Target: UDP-N-acetylglucosamine kinase, from Gammaproteobacteria.
Target sequence: MPRPQMFLVAGMNGAGMNGAGKSTYTRSIINKFPALKVIDPDAIAQSMTGSYATIGDKQISAGKAALKHVRSYIKEKESFVVESTISGRVYLNYLQQANEAGFKTILIYVALSSAQLSAERVSARVSEGGHGIPLVDIQRRYPKSLNNLHAHIKSSDLAYIYDNSDNYTSVASFRDGTLYRDFHTPIWLAEYLHPFV
Starting binder sequence: NPLYDGLSGLSPSERRRALQQILAALLARKQETQQNIVLIRRIIDRMGDGADPDERQDNLTVLQEYQDDLQDLNRDIRDTRRRLRQ
Every structure and every binding effect described here is a computational inference, not an observation.

In silico, L39V should not alter affinity for the target, so the starting design stays the parent. Leu39 sits on the binder's first helix, where it touches the target's Asp57 and Ile60. Val39 is shorter but still nonpolar, and it reaches the same two residues. The likely reason for the flat result is that so small a trim leaves the contact much as it was.

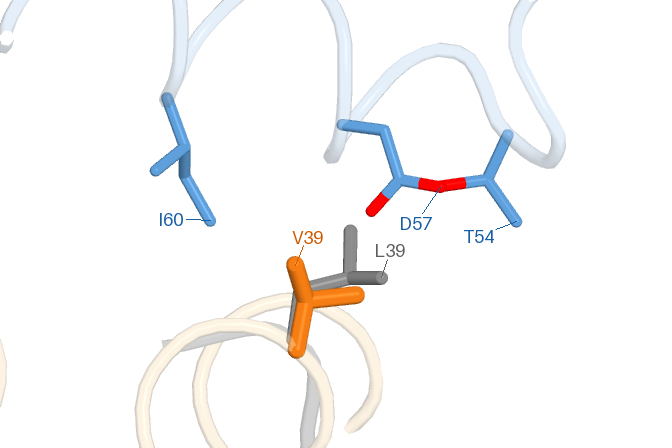
Close-up of L39V, with the target's Thr54, Asp57 and Ile60. In every panel, a dashed line is a polar contact in that particular model; the discussion ignores those that don't recur across predictions.

In the L3A variant, predicted recognition of the target is poorer than in the running best, and the mutation is dropped. Leu3 lies in the binder's N-terminal loop, with its side chain against the target's Gln139. Ala3 leaves only a grazing contact there. Its neighbor Pro2 also loses its hold on Gln139, including a backbone hydrogen bond. Alanine is probably too small to keep this loop settled on the target.

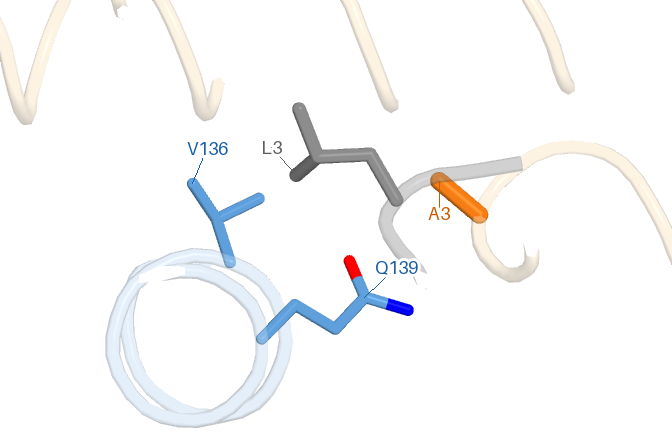
Close-up of L3A, with the target's Val136 and Gln139.

If D54G/E55D is applied to the binder, predicted binding will go up, and the pair becomes the new parent. Both residues are at the start of the second helix. Asp54 hydrogen-bonds to the target's Gln97; Gly54 gives that up, and its backbone bonds to Arg71 instead. Glu55 forms a salt bridge with Lys64 and rests against Arg71, whereas Asp55 forms its salt bridge with Arg71. Elsewhere, the binder's Pro2 reaches Pro143, Leu3 reaches Arg140, and Asp58 trades contact with Tyr94 for contact with Arg71. A tighter focus on the positive charge of Arg71 may be what helps, but this round can't say which mutation matters.

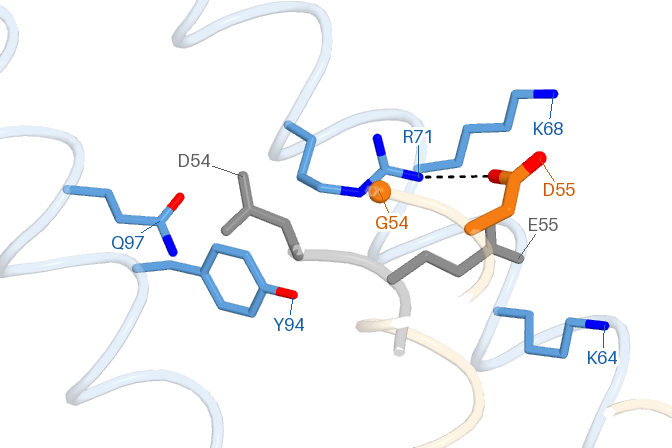
Close-up of D54G/E55D, with the target's Lys64, Lys68, Arg71, Tyr94 and Gln97.

In silico, L26K should lower affinity for the target by a large margin, so the parent stands. Leu26, on the first helix, makes a nonpolar contact with the target's Val136. The model for Lys26 is too uncertain for its contacts to be read. A plausible reading is that a charged side chain is a poor replacement for leucine beside valine.

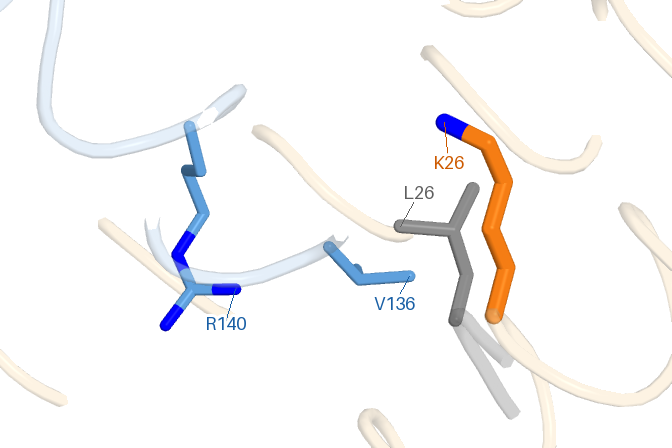
Close-up of L26K, with the target's Val136 and Arg140.

In the L39Q/D55E variant, predicted recognition of the target is equal to that of the running best, and neither mutation is kept. Gln39 only grazes Asp57 and Ile60, which Leu39 touches more fully. Glu55 loses the salt bridge that Asp55 makes with Arg71, keeping just a slight contact with Arg71 and Lys64. Weaker contacts at both positions ought to cost something, yet no cost appears, and the contacts don't explain why.

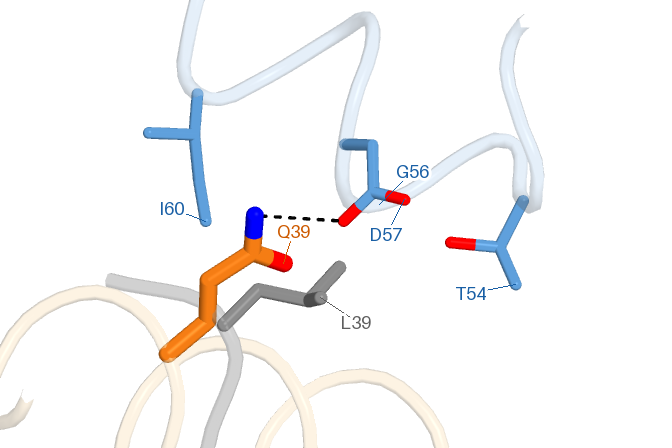
Close-up of L39Q, with the target's Thr54, Gly56, Asp57 and Ile60.

If D72W is applied to the binder, predicted binding will go down, and the parent is unchanged. Asp72 is well along the second helix, in a salt bridge with the target's Lys144. Trp72 is large but uncharged, and it only brushes Lys144 and Arg140. Leu3, over in the loop, also loses its contact with Arg140. The simplest inference is that tryptophan's bulk doesn't make up for the lost charge pairing.

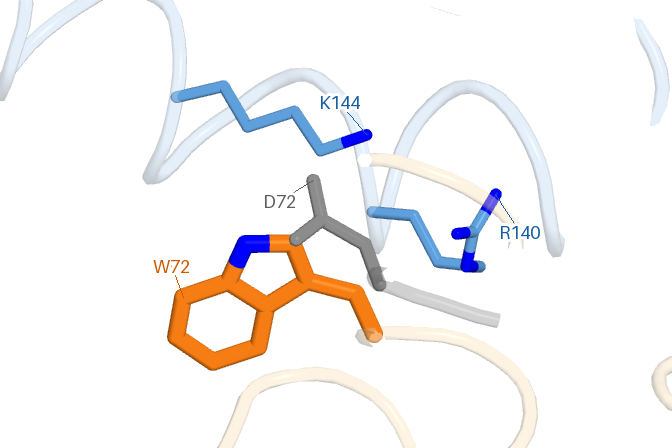
Close-up of D72W, with the target's Arg140 and Lys144.

In silico, N59S should raise affinity for the target, and it is carried forward. Asn59, on the second helix, both hydrogen-bonds to the target's Lys64 and rests against it. Ser59 keeps the hydrogen bond with a smaller side chain and gives up the broader contact. On the first helix, Leu39 now also touches Gly56. Perhaps the smaller polar group lets the two surfaces settle together a little better.

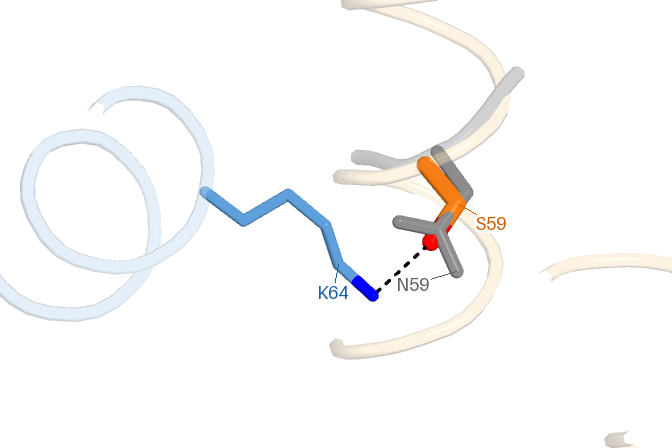
Close-up of N59S, with the target's Lys64.

In the S59F variant, predicted recognition of the target is poorer than in the running best, so Ser59 stays. Phe59 covers more of the target, lying against both Ile60 and Lys64, but it can't make the side-chain hydrogen bond that Ser59 offers Lys64. The backbone bond from the binder's Gly54 to Arg71 goes too. Polarity and small size both seem to suit this spot better than an aromatic ring.

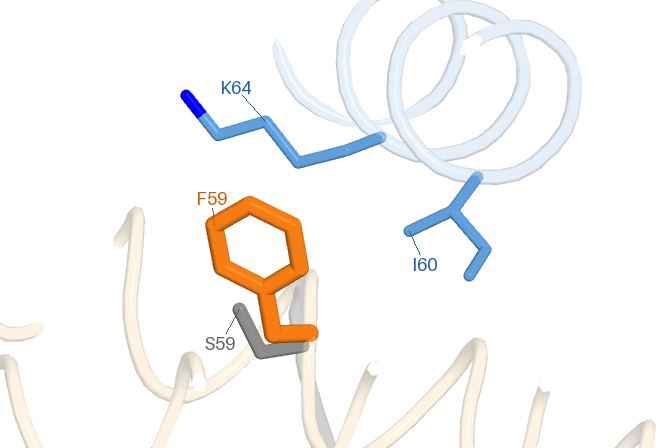
Close-up of S59F, with the target's Ile60 and Lys64.

If L39Y/D55G is applied to the binder, predicted binding will stay flat, and the parent keeps both of its residues. Tyr39 still touches Asp57 and Ile60 but not Gly56. Gly55 has no side chain to form the salt bridge that Asp55 makes with Arg71, and it leaves only light contact with Arg71 and Lys64. Since the two mutations come together, a gain from one could be hiding a loss from the other.

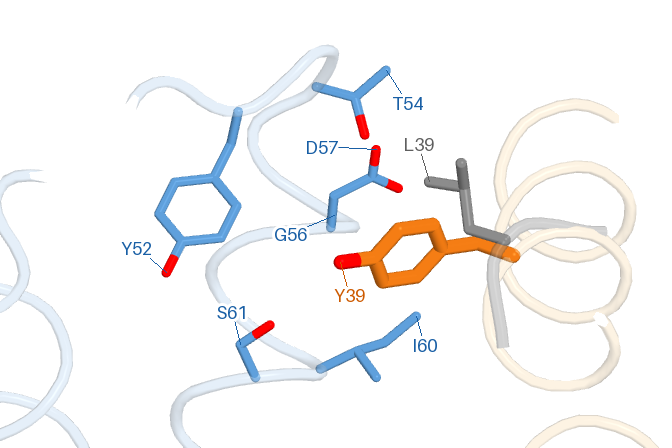
Close-up of L39Y, with the target's Tyr52, Thr54, Gly56, Asp57, Ile60 and Ser61.

In silico, L39K should raise affinity for the target, and it joins the parent. Leu39 offers only nonpolar contact with Gly56, Asp57 and Ile60. Lys39 stays against Asp57 and Ile60 while adding a salt bridge with Asp57 and a hydrogen bond to Thr54. Away from the site, Leu3 now touches Val136 and Val62 touches Lys64. The likely reason is charge: lysine is the first residue tried here that can pair with the target's aspartate.

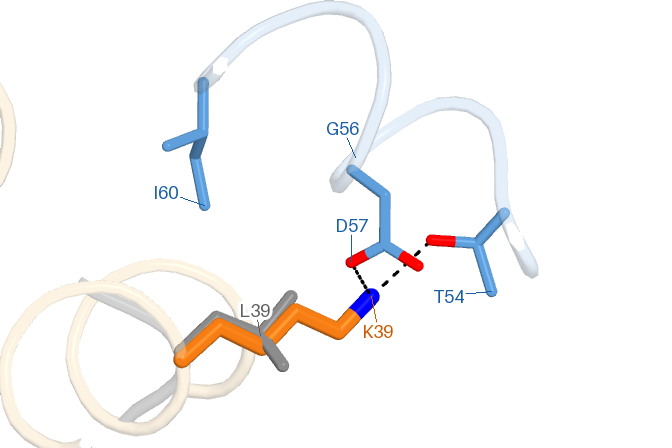
Close-up of L39K, with the target's Thr54, Gly56, Asp57 and Ile60.

In the D76L variant, predicted recognition of the target is equal to that of the running best, and Asp76 is retained. Asp76, further along the second helix, has a salt bridge with the target's Arg140. Leu76 loses that but still rests against the same arginine. The surroundings shift both ways: Asp69 gains a salt bridge with Arg141 and Leu26 touches Val136, while Pro2 loses its backbone bond to Gln139 and Leu3 its contact with Arg140. These changes may roughly cancel.

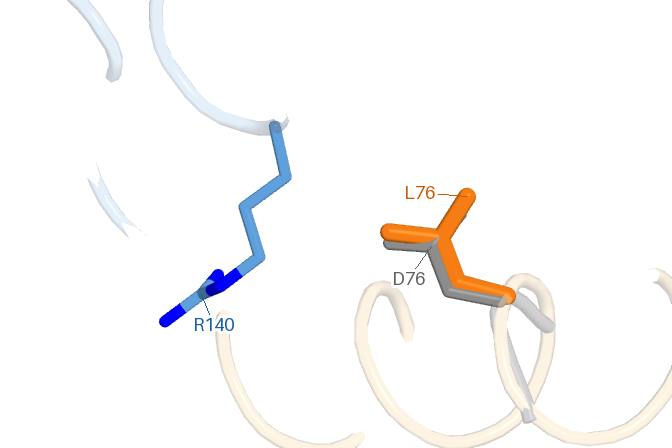
Close-up of D76L, with the target's Arg140.

If D55E is applied to the binder, predicted binding will stay flat, and Asp55 remains. Here the mutation is tested alone. Asp55 pairs with the target's Arg71; Glu55, one carbon longer, pairs with Lys68 instead. One salt bridge replaces another, which probably accounts for the even result.

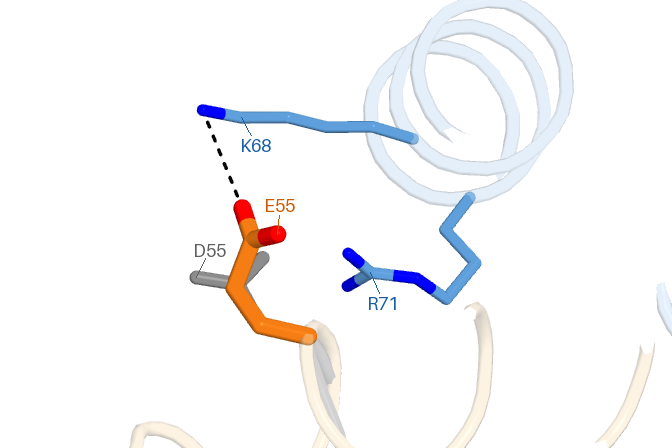
Close-up of D55E, with the target's Lys68 and Arg71.

In silico, G54A should not alter affinity for the target, so the parent keeps Gly54. Ala54 loses the backbone hydrogen bond to Arg71, but its small side chain rests against that same residue. The binder's Asp58, one turn along, no longer does so. The new contact may offset the lost ones.

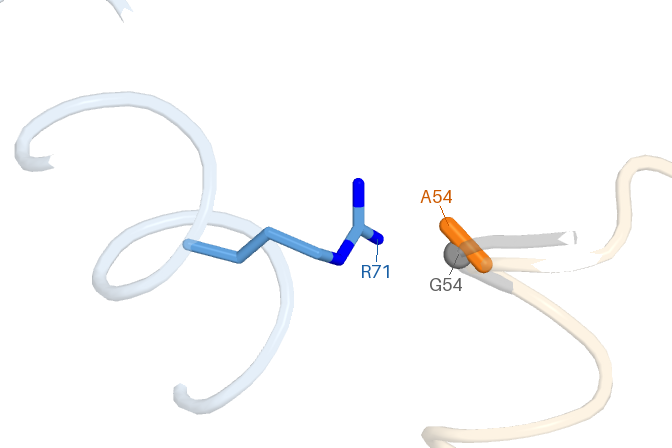
Close-up of G54A, with the target's Arg71.

In the D55M/D72E variant, predicted recognition of the target is far poorer than in the running best, and both mutations are dropped. Met55 can't form a salt bridge and only skims Arg71. Glu72 keeps the salt bridge with Lys144 and touches it as well. Asp58 gains a hydrogen bond to Tyr94, while Val62 loses Lys64. These contacts don't explain so large a drop, especially as Gly55 also lacks a charge and, alongside L39Y, costs nothing overall.

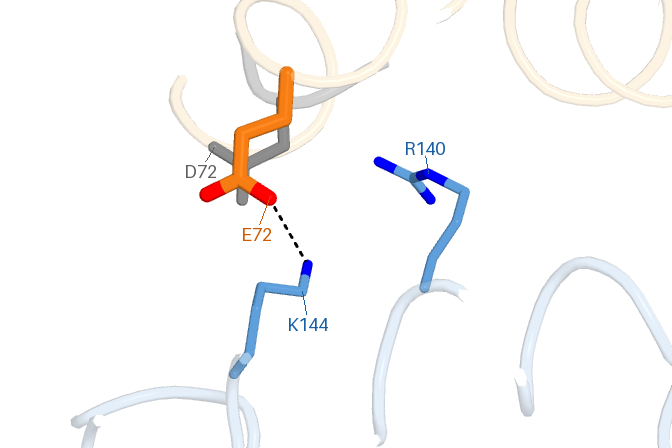
Close-up of D72E, with the target's Arg140 and Lys144.

If D58Y is applied to the binder, predicted binding will go down sharply, and Asp58 stays. Asp58 faces the target from the second helix, touching Leu67 and forming a salt bridge with Arg71. Tyr58 spreads over Gly63, Lys64, Leu67 and Val90 instead. Asp52 and Asp55 pick up salt bridges with Arg71 and Lys68, but Leu3 loses Val136 and Arg140, and Arg29 loses Val136. A bulky, uncharged ring seems a poor trade for a compact acid here.

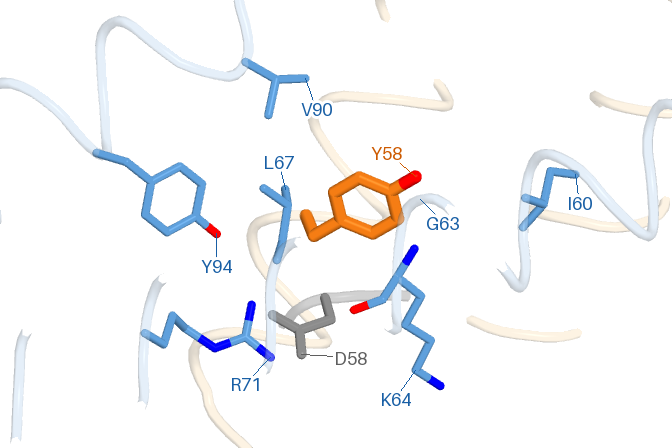
Close-up of D58Y, with the target's Ile60, Gly63, Lys64, Leu67, Arg71, Val90 and Tyr94.

In silico, D58P/D69R should lower affinity for the target, so the parent holds. Pro58 touches Lys64, Leu67, Lys68 and Arg71 but has no charge to pair with Arg71. Asp69, on the same helix, has salt bridges with Arg140 and Lys144; Arg69 instead puts a positive charge near Arg140 and Arg141. Asp76 also loses its salt bridge with Arg140. Repulsion between like charges probably contributes, though the two mutations can't be separated.

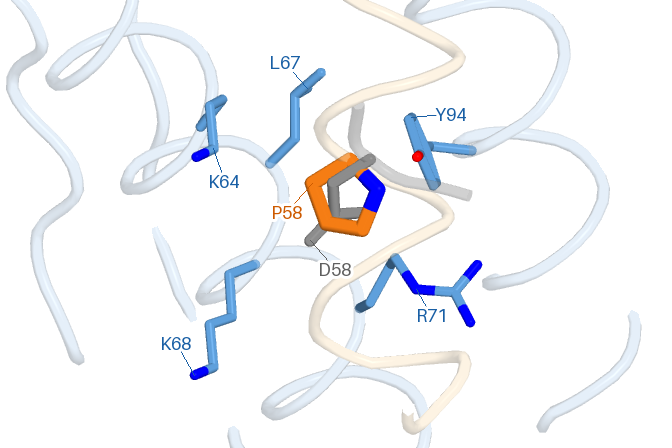
Close-up of D58P, with the target's Lys64, Leu67, Lys68, Arg71 and Tyr94.

In the T61V/E65F variant, predicted recognition of the target is equal to that of the running best, and the parent is unchanged. Both positions are on the second helix. Val61 touches Leu67 and Val90 just as Thr61 does, and Phe65 touches Val90 as Glu65 does. Lys39 loses its hydrogen bond to Thr54, and Asp69 its backbone bond to Arg140. The retained nonpolar contacts may be enough to keep things level.

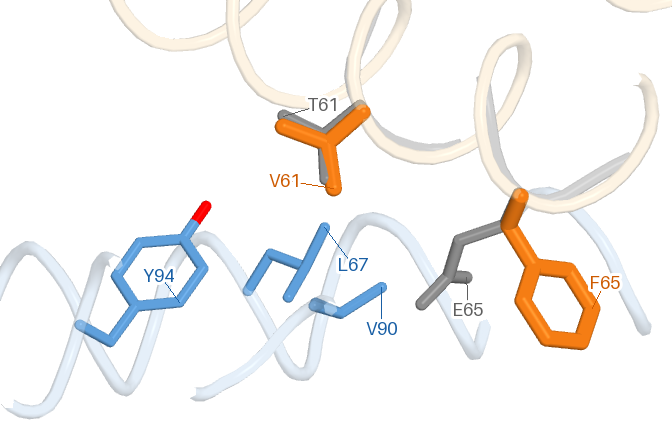
Close-up of T61V/E65F, with the target's Leu67, Val90 and Tyr94.

The best design overall carries L39K, D54G, E55D and N59S, and its predicted binding is far stronger than the starting design's.
Final binder sequence: NPLYDGLSGLSPSERRRALQQILAALLARKQETQQNIVKIRRIIDRMGDGADPGDRQDSLTVLQEYQDDLQDLNRDIRDTRRRLRQ

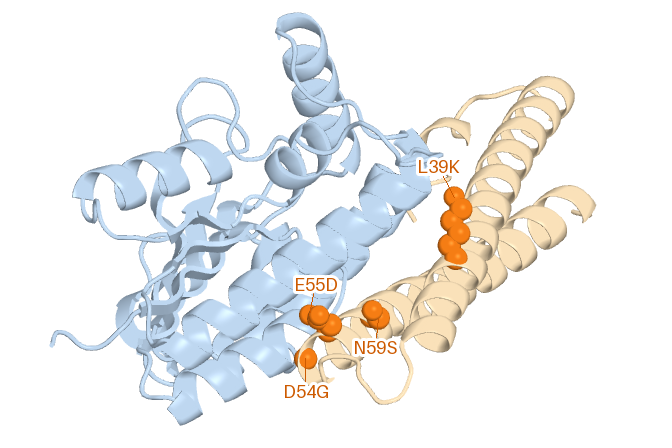
The whole final complex, target in pale blue and binder in pale orange, with the side chains that differ from the start as orange spheres.

What this target wants, as far as the predictions go, is a binder with acids facing its basic patch. Asp58 is the clearest case: tyrosine there is strongly disfavored, and proline does poorly alongside D69R. Asp72 is favored over tryptophan, while glutamate there has been tried only with D55M. Asp69 is best left acidic, since the one pairing that reverses its charge scores worse. Not every acid is essential, though: Asp76 tolerates leucine, and position 55 accepts glutamate.

Position 39 favors lysine, which can pair with the target's Asp57; valine does no better than leucine, nor do glutamine or tyrosine in their pairings. Position 59 favors a small polar serine over asparagine or phenylalanine. At the edge, Leu3 should keep its size and Leu26 its nonpolar character. Position 54 takes glycine or alanine equally well. The things to avoid are bulky aromatics at 58, 59 and 72, and added positive charge near Arg140.